# Reading a nanobody interface on a Rap1a-domain protein

An arginine stands on a helix at the site examined here, with a histidine and a tyrosine as its immediate neighbours. It belongs to the target, a Rap1a immunity protein domain-containing protein from Methylobacteriaceae.

Target sequence: MMKPTAALLFLGLAVPAQAQVTKIVGIGASPCSRFNQDIGEAPAKERDYLAWAQGFMSGALIRAPEGVDGGLDLTPSSMPLNAQADFLRSFCTKRPDLDFMDAVHALYRHLRTLQTL

Starting nanobody (VHH) sequence: EVQLVESGGGLVQPGGSLRLSCAASRFDFDYYDMYWVRQAPGKGLEWVSEILFFLGTTKYPDSVKGRFTISRDNAKNTLYLQMNSLRPEDTAVYYCAARGPRRLFASPDNFDYRGQGTLVTVSS

Here is the predicted structure of the unmutated complex.
């Protein structure tokens, strides 16, 4: 689908390590266009995508660097699961050219931003 | 290749206002979360404001909340910081910064792109 635009250019004597592409597996690796098609054809499939999203965000939180996102609530009362599903649908409706995982990244960042310091 | 060019800094009296601009080019500006960070003399980088690309959600630390407003104009590839009720402790070099959609964790020194900065001096 669309390539991320990451221009890390260094002029130096050594070739920098190439950006590594982490292979994401499971239903969340699907393009947003496939997510849109899937839930349009079989709305019950949305539960599988949401479960994947919750697994991804929980895993990210567990692996967050020390002092980062400590205590972040992935199911705050201000954004319960149905609102999170609405977020993911809205993202993929607006950007069907992106991946469902990109919607999940945006959701995680949104949840962080909602957290009061 | 990628450029973030800040402007609008200068000398202002306490209580005054300034509007900073950051002209972005040669990357997909619409798809990046954007930030203002600052470095006061003798201090490290401090996060000042955040605006997320998707919903435009903003966030501010308590030190500037209510006084500073971040905004973006995706049609012009430009980020703004409106600074009101300026205080001497706001004196710093202000940097525009961008974080791509797949960089999940942020710190003041963990951005994909950062500009060269514009100096804001608040003194009487």
């Amino acid at each position: 689908m669309m390539k991320p635009t990451a221009a890390l250019l260094f002029l130096g004597l050594a070739v920098p390590a190439q950006a590594q592409v982490t292979k994401i597996v499971g239903i969340g690796a699907s393009p947003c266009s496939r997510f849109n098609q899937d839930i349009g054809e079989a709305p019950a499939k949305e539960r599988d995508y949401l479960a994947w999203a919750q697994g991804f965000m929980s895993g990210a939180l567990i692996r967050a660097p020390e002092g980062v996102d400590g205590g972040l609530d992935l199911t705050p009362s201000s954004m319960p699961l149905n609102a999170q599903a609405d977020f993911l649908r809205s993202f993929c409706t607006k950007r069907p050219d992106l991946d469902f995982m990109d919607a999940v990244h945006a959701l995680y960042r949104h949840l962080r931003t909602l957290q009061t310091l | 290749e990628v450029q973030l060019v800040e402007s609008g800094g200068g000398l202002v009296q306490p209580g005054g206002s300034l509007r900073l601009s950051c002209a972005a080019s040669r990357f997909d500006f619409d798809y990046y979360d954007m930030y203002w960070v600052r470095q006061a003399p003798g201090k490290g980088l401090e996060w000042v404001s955040e605006i997320l690309f998707f919903l435009g959600t903003t966030k501010y630390p308590d030190s500037v909340k209510g006084r500073f407003t971040i905004s973006r104009d995706n049609a012009k590839n430009t980020l703004y910081l409106q600074m009101n009720s300026l205080r001497p402790e706001d004196t710093a070099v202000y940097y525009c910064a961008a974080r791509g959609p797949r960089r999940l964790f942020a710190s003041p020194d963990n951005f994909d792109y950062r500009g060269q900065g514009t100096l804001v001096t608040v003194s009487s």

That arginine is target R109; both chains are numbered sequentially, without an antibody numbering scheme. All structures and binding effects here are computed, and none comes from an experiment. Each trial mutates the binder in the running best, initially the starting design. That design has no reliably modelled position on the target, so its contacts are unknown.

## CDR1, CDR2 and the base of CDR3

Trial 1. What happens with K59H, which replaces a long, positive CDR2 lysine with a shorter, mostly neutral ring?

Prediction: The variant underperforms in silico and is set aside. Its placement is also uncertain, so contacts cannot explain the loss.

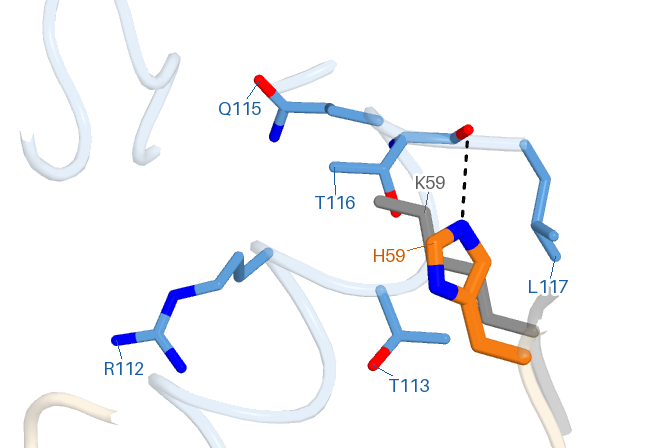
K59H near target R112, T113 and Q115, with the old side chain in gray, the new one in orange and target residues in blue. Here and below, any dashes link polar atoms that lie close in one sampled model; the text follows the consensus of the predictions, so the two can differ.

Trial 2. How does L52Q+R99N fare, with neutral amides replacing a CDR2 leucine and a CDR3 arginine?

Prediction: The pair is predicted to be harmless but brings no gain, and it is not kept. The binder's position remains unresolved.

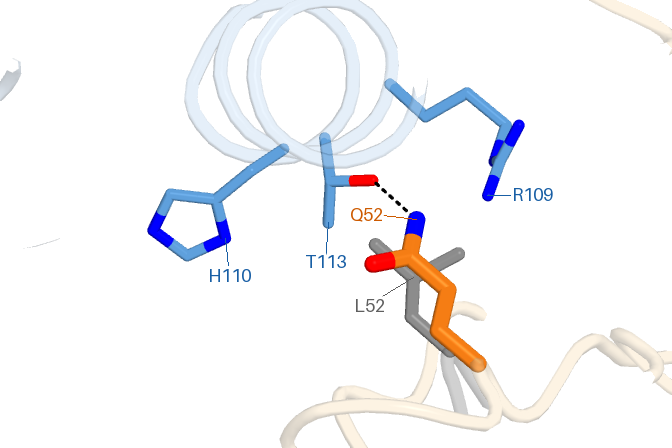
L52Q with target R109, H110 and T113.

Trial 3. What does Y31W do by enlarging an aromatic side chain in CDR1?

Prediction: The predicted effect is about neutral, and the running best stands. W31 rests against target F91 and L98, but this hydrophobic contact yields no clear advantage.

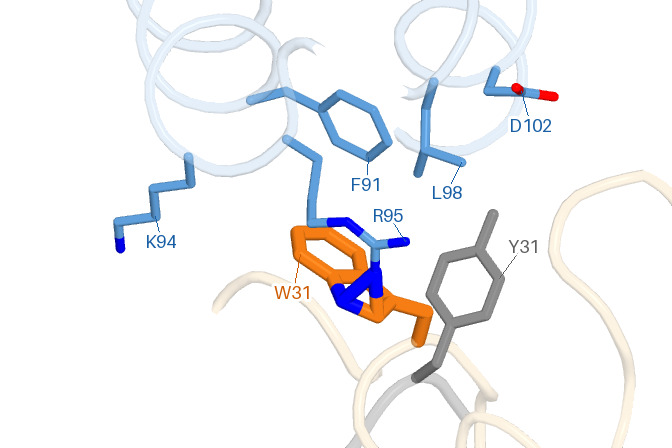
Y31W with target F91, R95, L98 and D102.

Trial 4. What follows from R99Q+F105V, which removes a charge and an aromatic ring from CDR3?

Prediction: The computed result is essentially unchanged, and neither mutation is retained. There is no dependable arrangement to interpret.

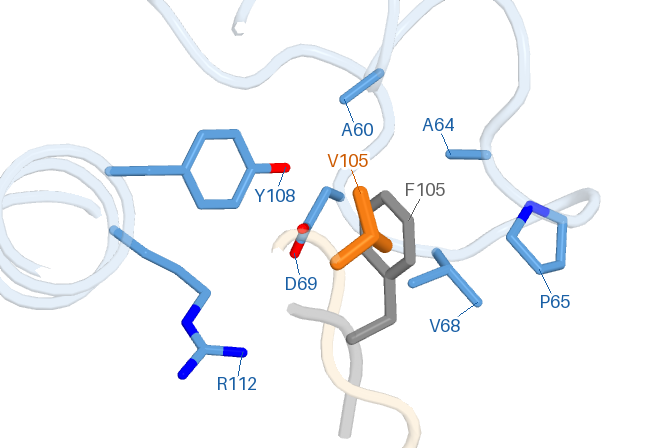
F105V with target A60, A64, P65 and V68.

Trial 5. How does the design respond to D33G, which strips an acidic side chain from CDR1?

Prediction: The mutation is computed to be unfavorable and is dropped. Lost charge or a looser backbone could be responsible, though no trustworthy contacts support either idea.

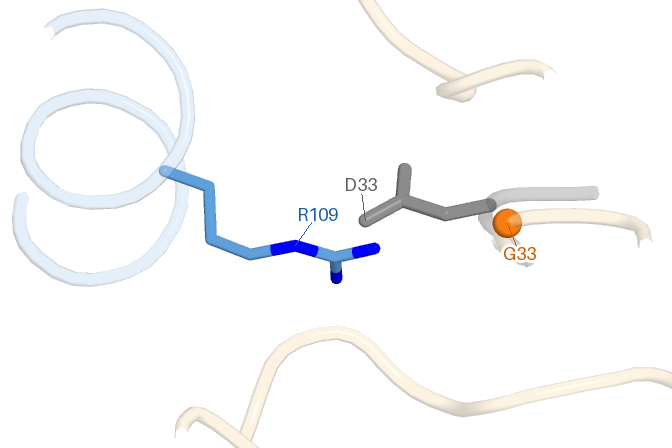
D33G with target R109.

## The loop tips

Trial 6. What comes of F54L+R102Y, trading a CDR2 ring for a branched chain and a CDR3 charge for a ring?

Prediction: The predicted effect is negative, so the starting design stays. The complex is unresolved, and neither mutation can be blamed alone.

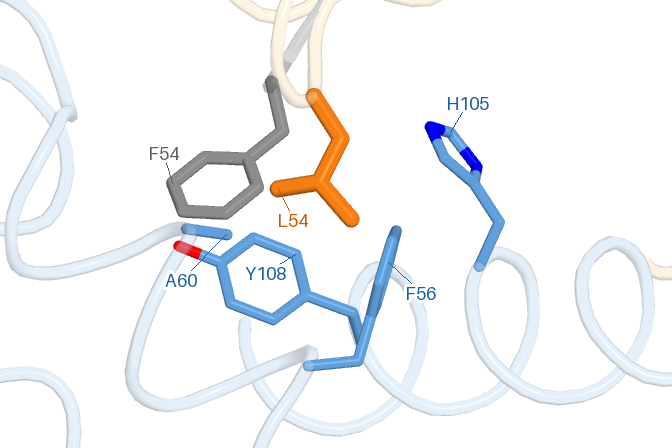
F54L with target F56, A60, H105 and Y108, the old binder superimposed on the new pose.

Trial 7. Does L104I matter, when it only moves a side-chain branch closer to the CDR3 backbone?

Prediction: It is predicted to be harmful and is not kept. Shape may count here as well as hydrophobicity, although the model is too uncertain to show how.

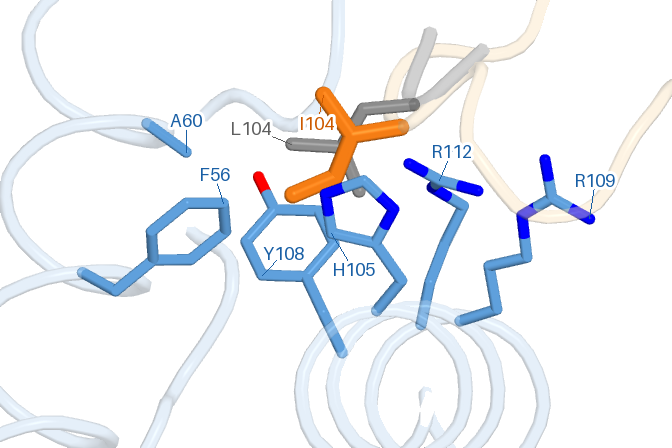
L104I with target F56, H105, Y108 and R109.

Trial 8. What about Y31R+F105Y, which puts a positive charge in CDR1 and adds a hydroxyl to a CDR3 ring?

Prediction: The modelled interface improves, and both mutations enter the running best. R31 lies against target L98 and forms a salt bridge with target D102. Y105 nestles among target A60, A64, P65 and V68 and hydrogen-bonds to the backbone of A60.

Each new residue combines nonpolar contact with a polar bond, which may help fix the binder's orientation. Because they arrive together, the credit cannot be divided.

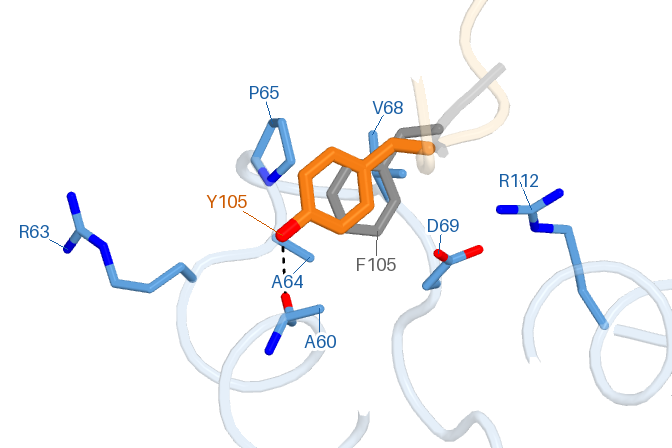
F105Y with target A60, A64, P65 and V68.

## The patch around target F91

Trial 9. Binder F54 touches target F87, S90, F91 and K94. What is the effect of F54I?

Prediction: The variant underperforms the running best in silico, so F54 stays. The binder no longer has a well-defined position. A flat ring plausibly fits the two target phenylalanines better than a short, branched chain does.

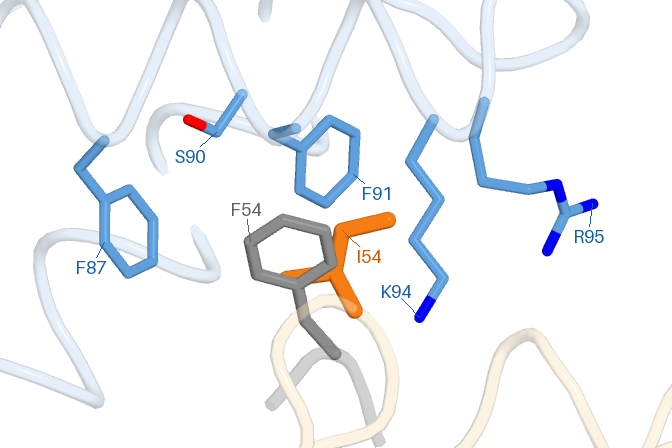
F54I with target F87, S90, F91 and K94.

Trial 10. Next door, binder F53 leans on target F91. How does the larger ring of F53W fare?

Prediction: The predicted effect is strongly positive, and W53 joins the running best. It still touches target F91, perhaps covering it more fully.

Elsewhere, binder R102 gains a salt bridge with target D99, and binder R99 is no longer close to the like-charged target R112. There are apparent costs too: binder R31 and K59 now approach target R95 and R112, respectively, and the backbones of binder P101 and L104 lose hydrogen bonds to target H105 and R112. The gain may therefore reflect a resettling of the whole interface, and the contacts alone do not explain its size.

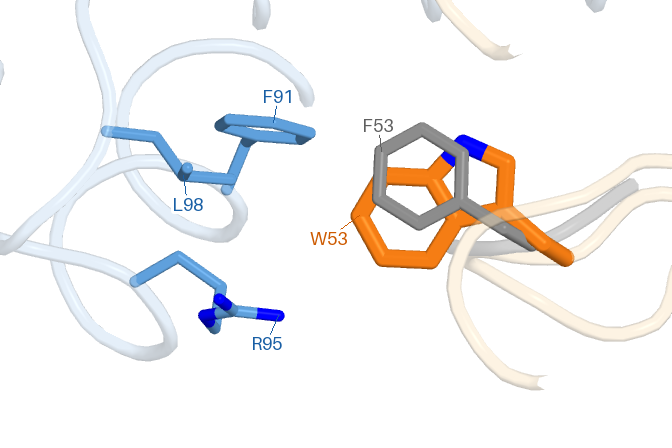
F53W with target F91, R95 and L98.

## The patch around target A60 and P65

Trial 11. Binder Y105 bonds to the backbone of target A60 and touches target A60, A64, P65 and V68, while binder S107 has no consistent partner. What does Y105Q+S107D do?

Prediction: The modelled interface deteriorates sharply, and the pair is discarded. No reliable placement remains. Losing the ring from a nonpolar patch is a likely cause, but the added negative charge may contribute.

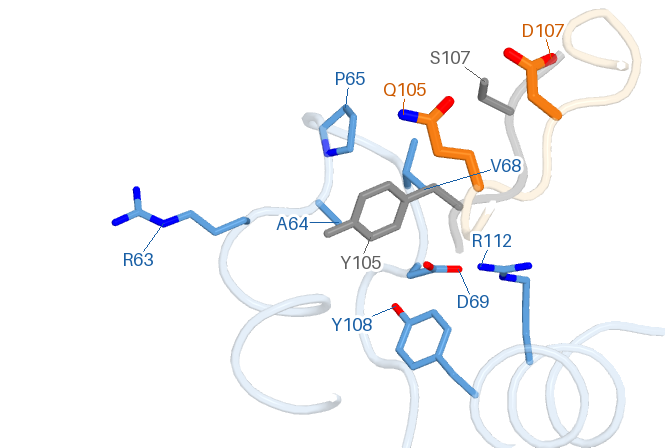
Y105Q+S107D with target R63, A64, P65, V68 and D69.

Trial 12. With binder Y105 making those same contacts, what happens with Y105R alone?

Prediction: This is computed to be highly unfavorable, and tyrosine stays. R105 keeps the bond to the backbone of target A60, touches target A64, P65 and V68, and adds a salt bridge with target D69. Binder K59 also loses its closeness to target R112.

These contacts look attractive, but the snug fit against target A60 is gone. The patch seems to prefer a rigid aromatic ring, for which a flexible, charged chain is a poor substitute.

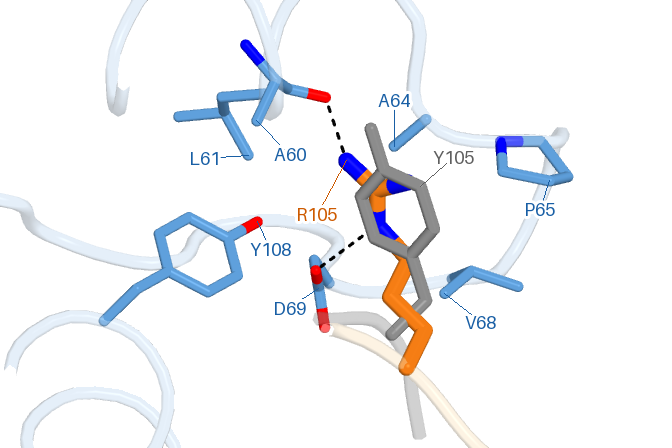
Y105R with target A60, A64, P65, V68 and D69.

## Along the helix bearing target R109

Trial 13. Binder F54 contacts target F87, F91 and K94, and binder R99 lies against target R109 despite their shared charge. What results from F54M+R99E?

Prediction: The pair is predicted to be very harmful and is not carried forward. The binder's position becomes uncertain. Reversing the charge might seem to suit target R109, but its effect cannot be separated from the loss of the ring at binder position 54.

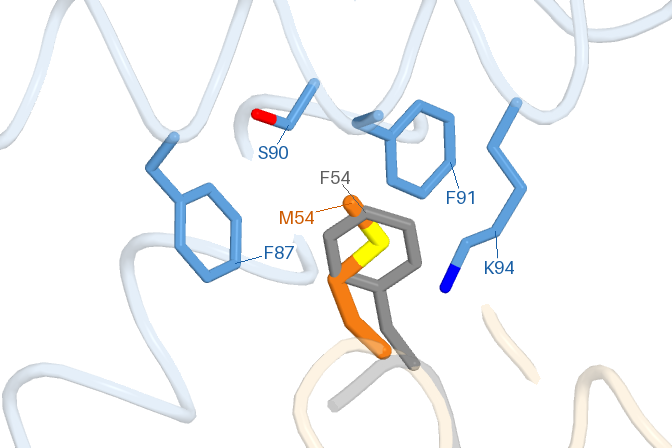
F54M with target F87, S90, F91 and K94.

Trial 14. Binder G100 only grazes target R109. What happens when G100R gives it a long side chain?

Prediction: The variant underperforms by a wide margin in silico, and glycine stays. No credible contacts emerge. Arginine may crowd the loop, repel target R109 or prevent a backbone turn that glycine allows.

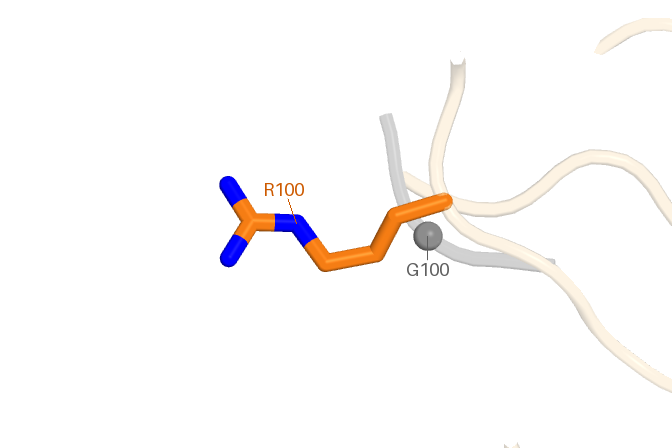
G100R, with the variant superimposed on the earlier design's pose and no target residue near enough to draw.

Trial 15. Binder D33 forms a salt bridge with target R109. How does the design take D33W?

Prediction: The predicted effect is strongly negative, so D33 remains. The variant finds no settled position. Since both tiny glycine and bulky tryptophan do worse here, the missing negative charge is a simpler explanation than size.

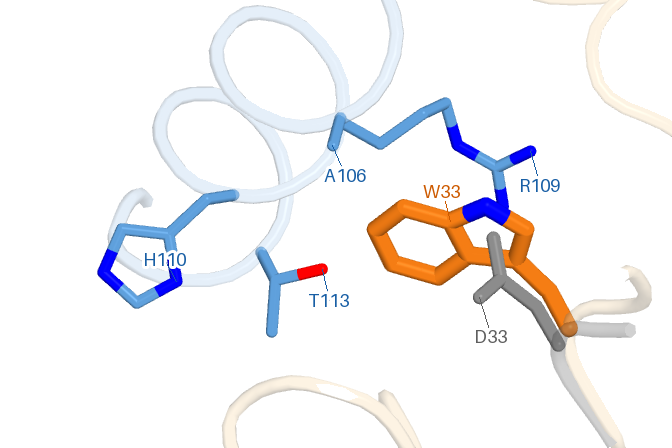
D33W with target A106, R109, H110 and T113, the variant overlaid on the earlier design's pose.

Trial 16. Binder D33 pairs with target R109, while binder R102 pairs with target D99 and D102 and touches target M101 and H105. What does D33T+R102H bring?

Prediction: The modelled interface deteriorates greatly, leaving the running best unchanged and the variant's contacts undefined. Both mutations remove salt-bridge partners, which probably explains the loss, though their shares are unknown.

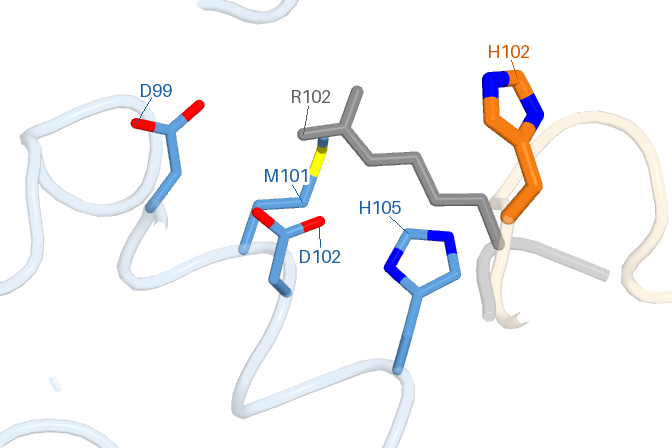
R102H with target D99, M101, D102 and H105, the variant overlaid on the earlier design's pose.

Trial 17. Binder L55 in CDR2 rests against target F87. What follows when L55S makes it small and polar?

Prediction: The mutation is predicted to be helpful and enters the running best. S55 now touches target H110 and hydrogen-bonds to it. A hydroxyl beside this histidine appears to be worth more than the leucine's hydrophobic contact.

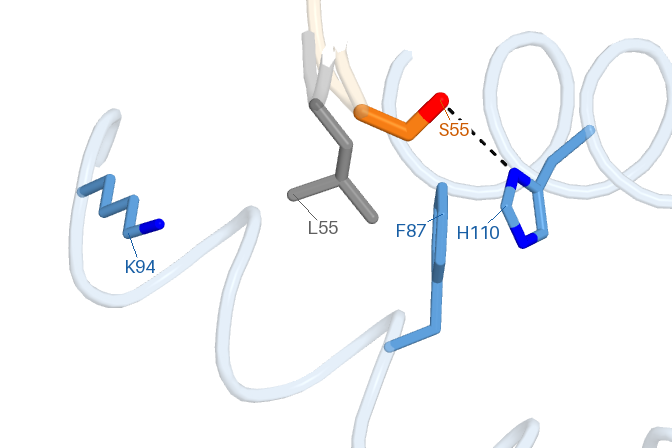
L55S with target F87, K94 and H110.

## The whole interface

The best design overall carries Y31R+F53W+L55S+F105Y. It far outperforms the starting design in silico, and its interface is modelled with confidence.

Final sequence: EVQLVESGGGLVQPGGSLRLSCAASRFDFDRYDMYWVRQAPGKGLEWVSEILWFSGTTKYPDSVKGRFTISRDNAKNTLYLQMNSLRPEDTAVYYCAARGPRRLYASPDNFDYRGQGTLVTVSS

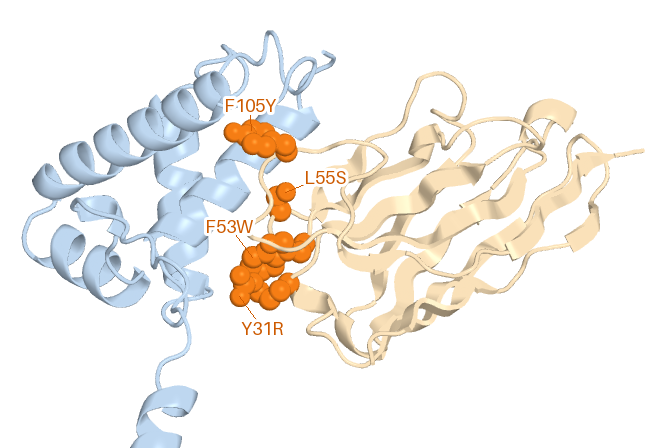
The final complex, with the target in pale blue, the binder in pale orange and the side chains that differ from the start as orange spheres.

## What the predictions favor

The predictions favor aromatic rings at two patches. Binder W53 meets target F91, while binder F54 spans target F87, F91 and K94. Binder Y105 covers the patch around target A60 and P65 and adds a hydrogen bond to the target backbone.

They also favor matched charges: an acid at binder position 33 for target R109, and arginine at binder position 102 for target D99 and D102, although that arginine is only varied in pairs. Binder R31 is less certain, since it retains its contact with target L98 but not its salt bridge.

Close to the helix, small side chains suit the models. Binder G100 and R103 reach target R109 through backbone hydrogen bonds, and binder S55 and T57 bond to target H110. Leucine is preferred to isoleucine at binder position 104, against target H105 and Y108.

The changes to avoid in the binder, by these predictions, are replacing the rings at 54 and 105, removing the acid at 33, putting arginine at 100 and swapping K59 for histidine. An extra salt bridge should not be expected to make up for a well-fitted ring.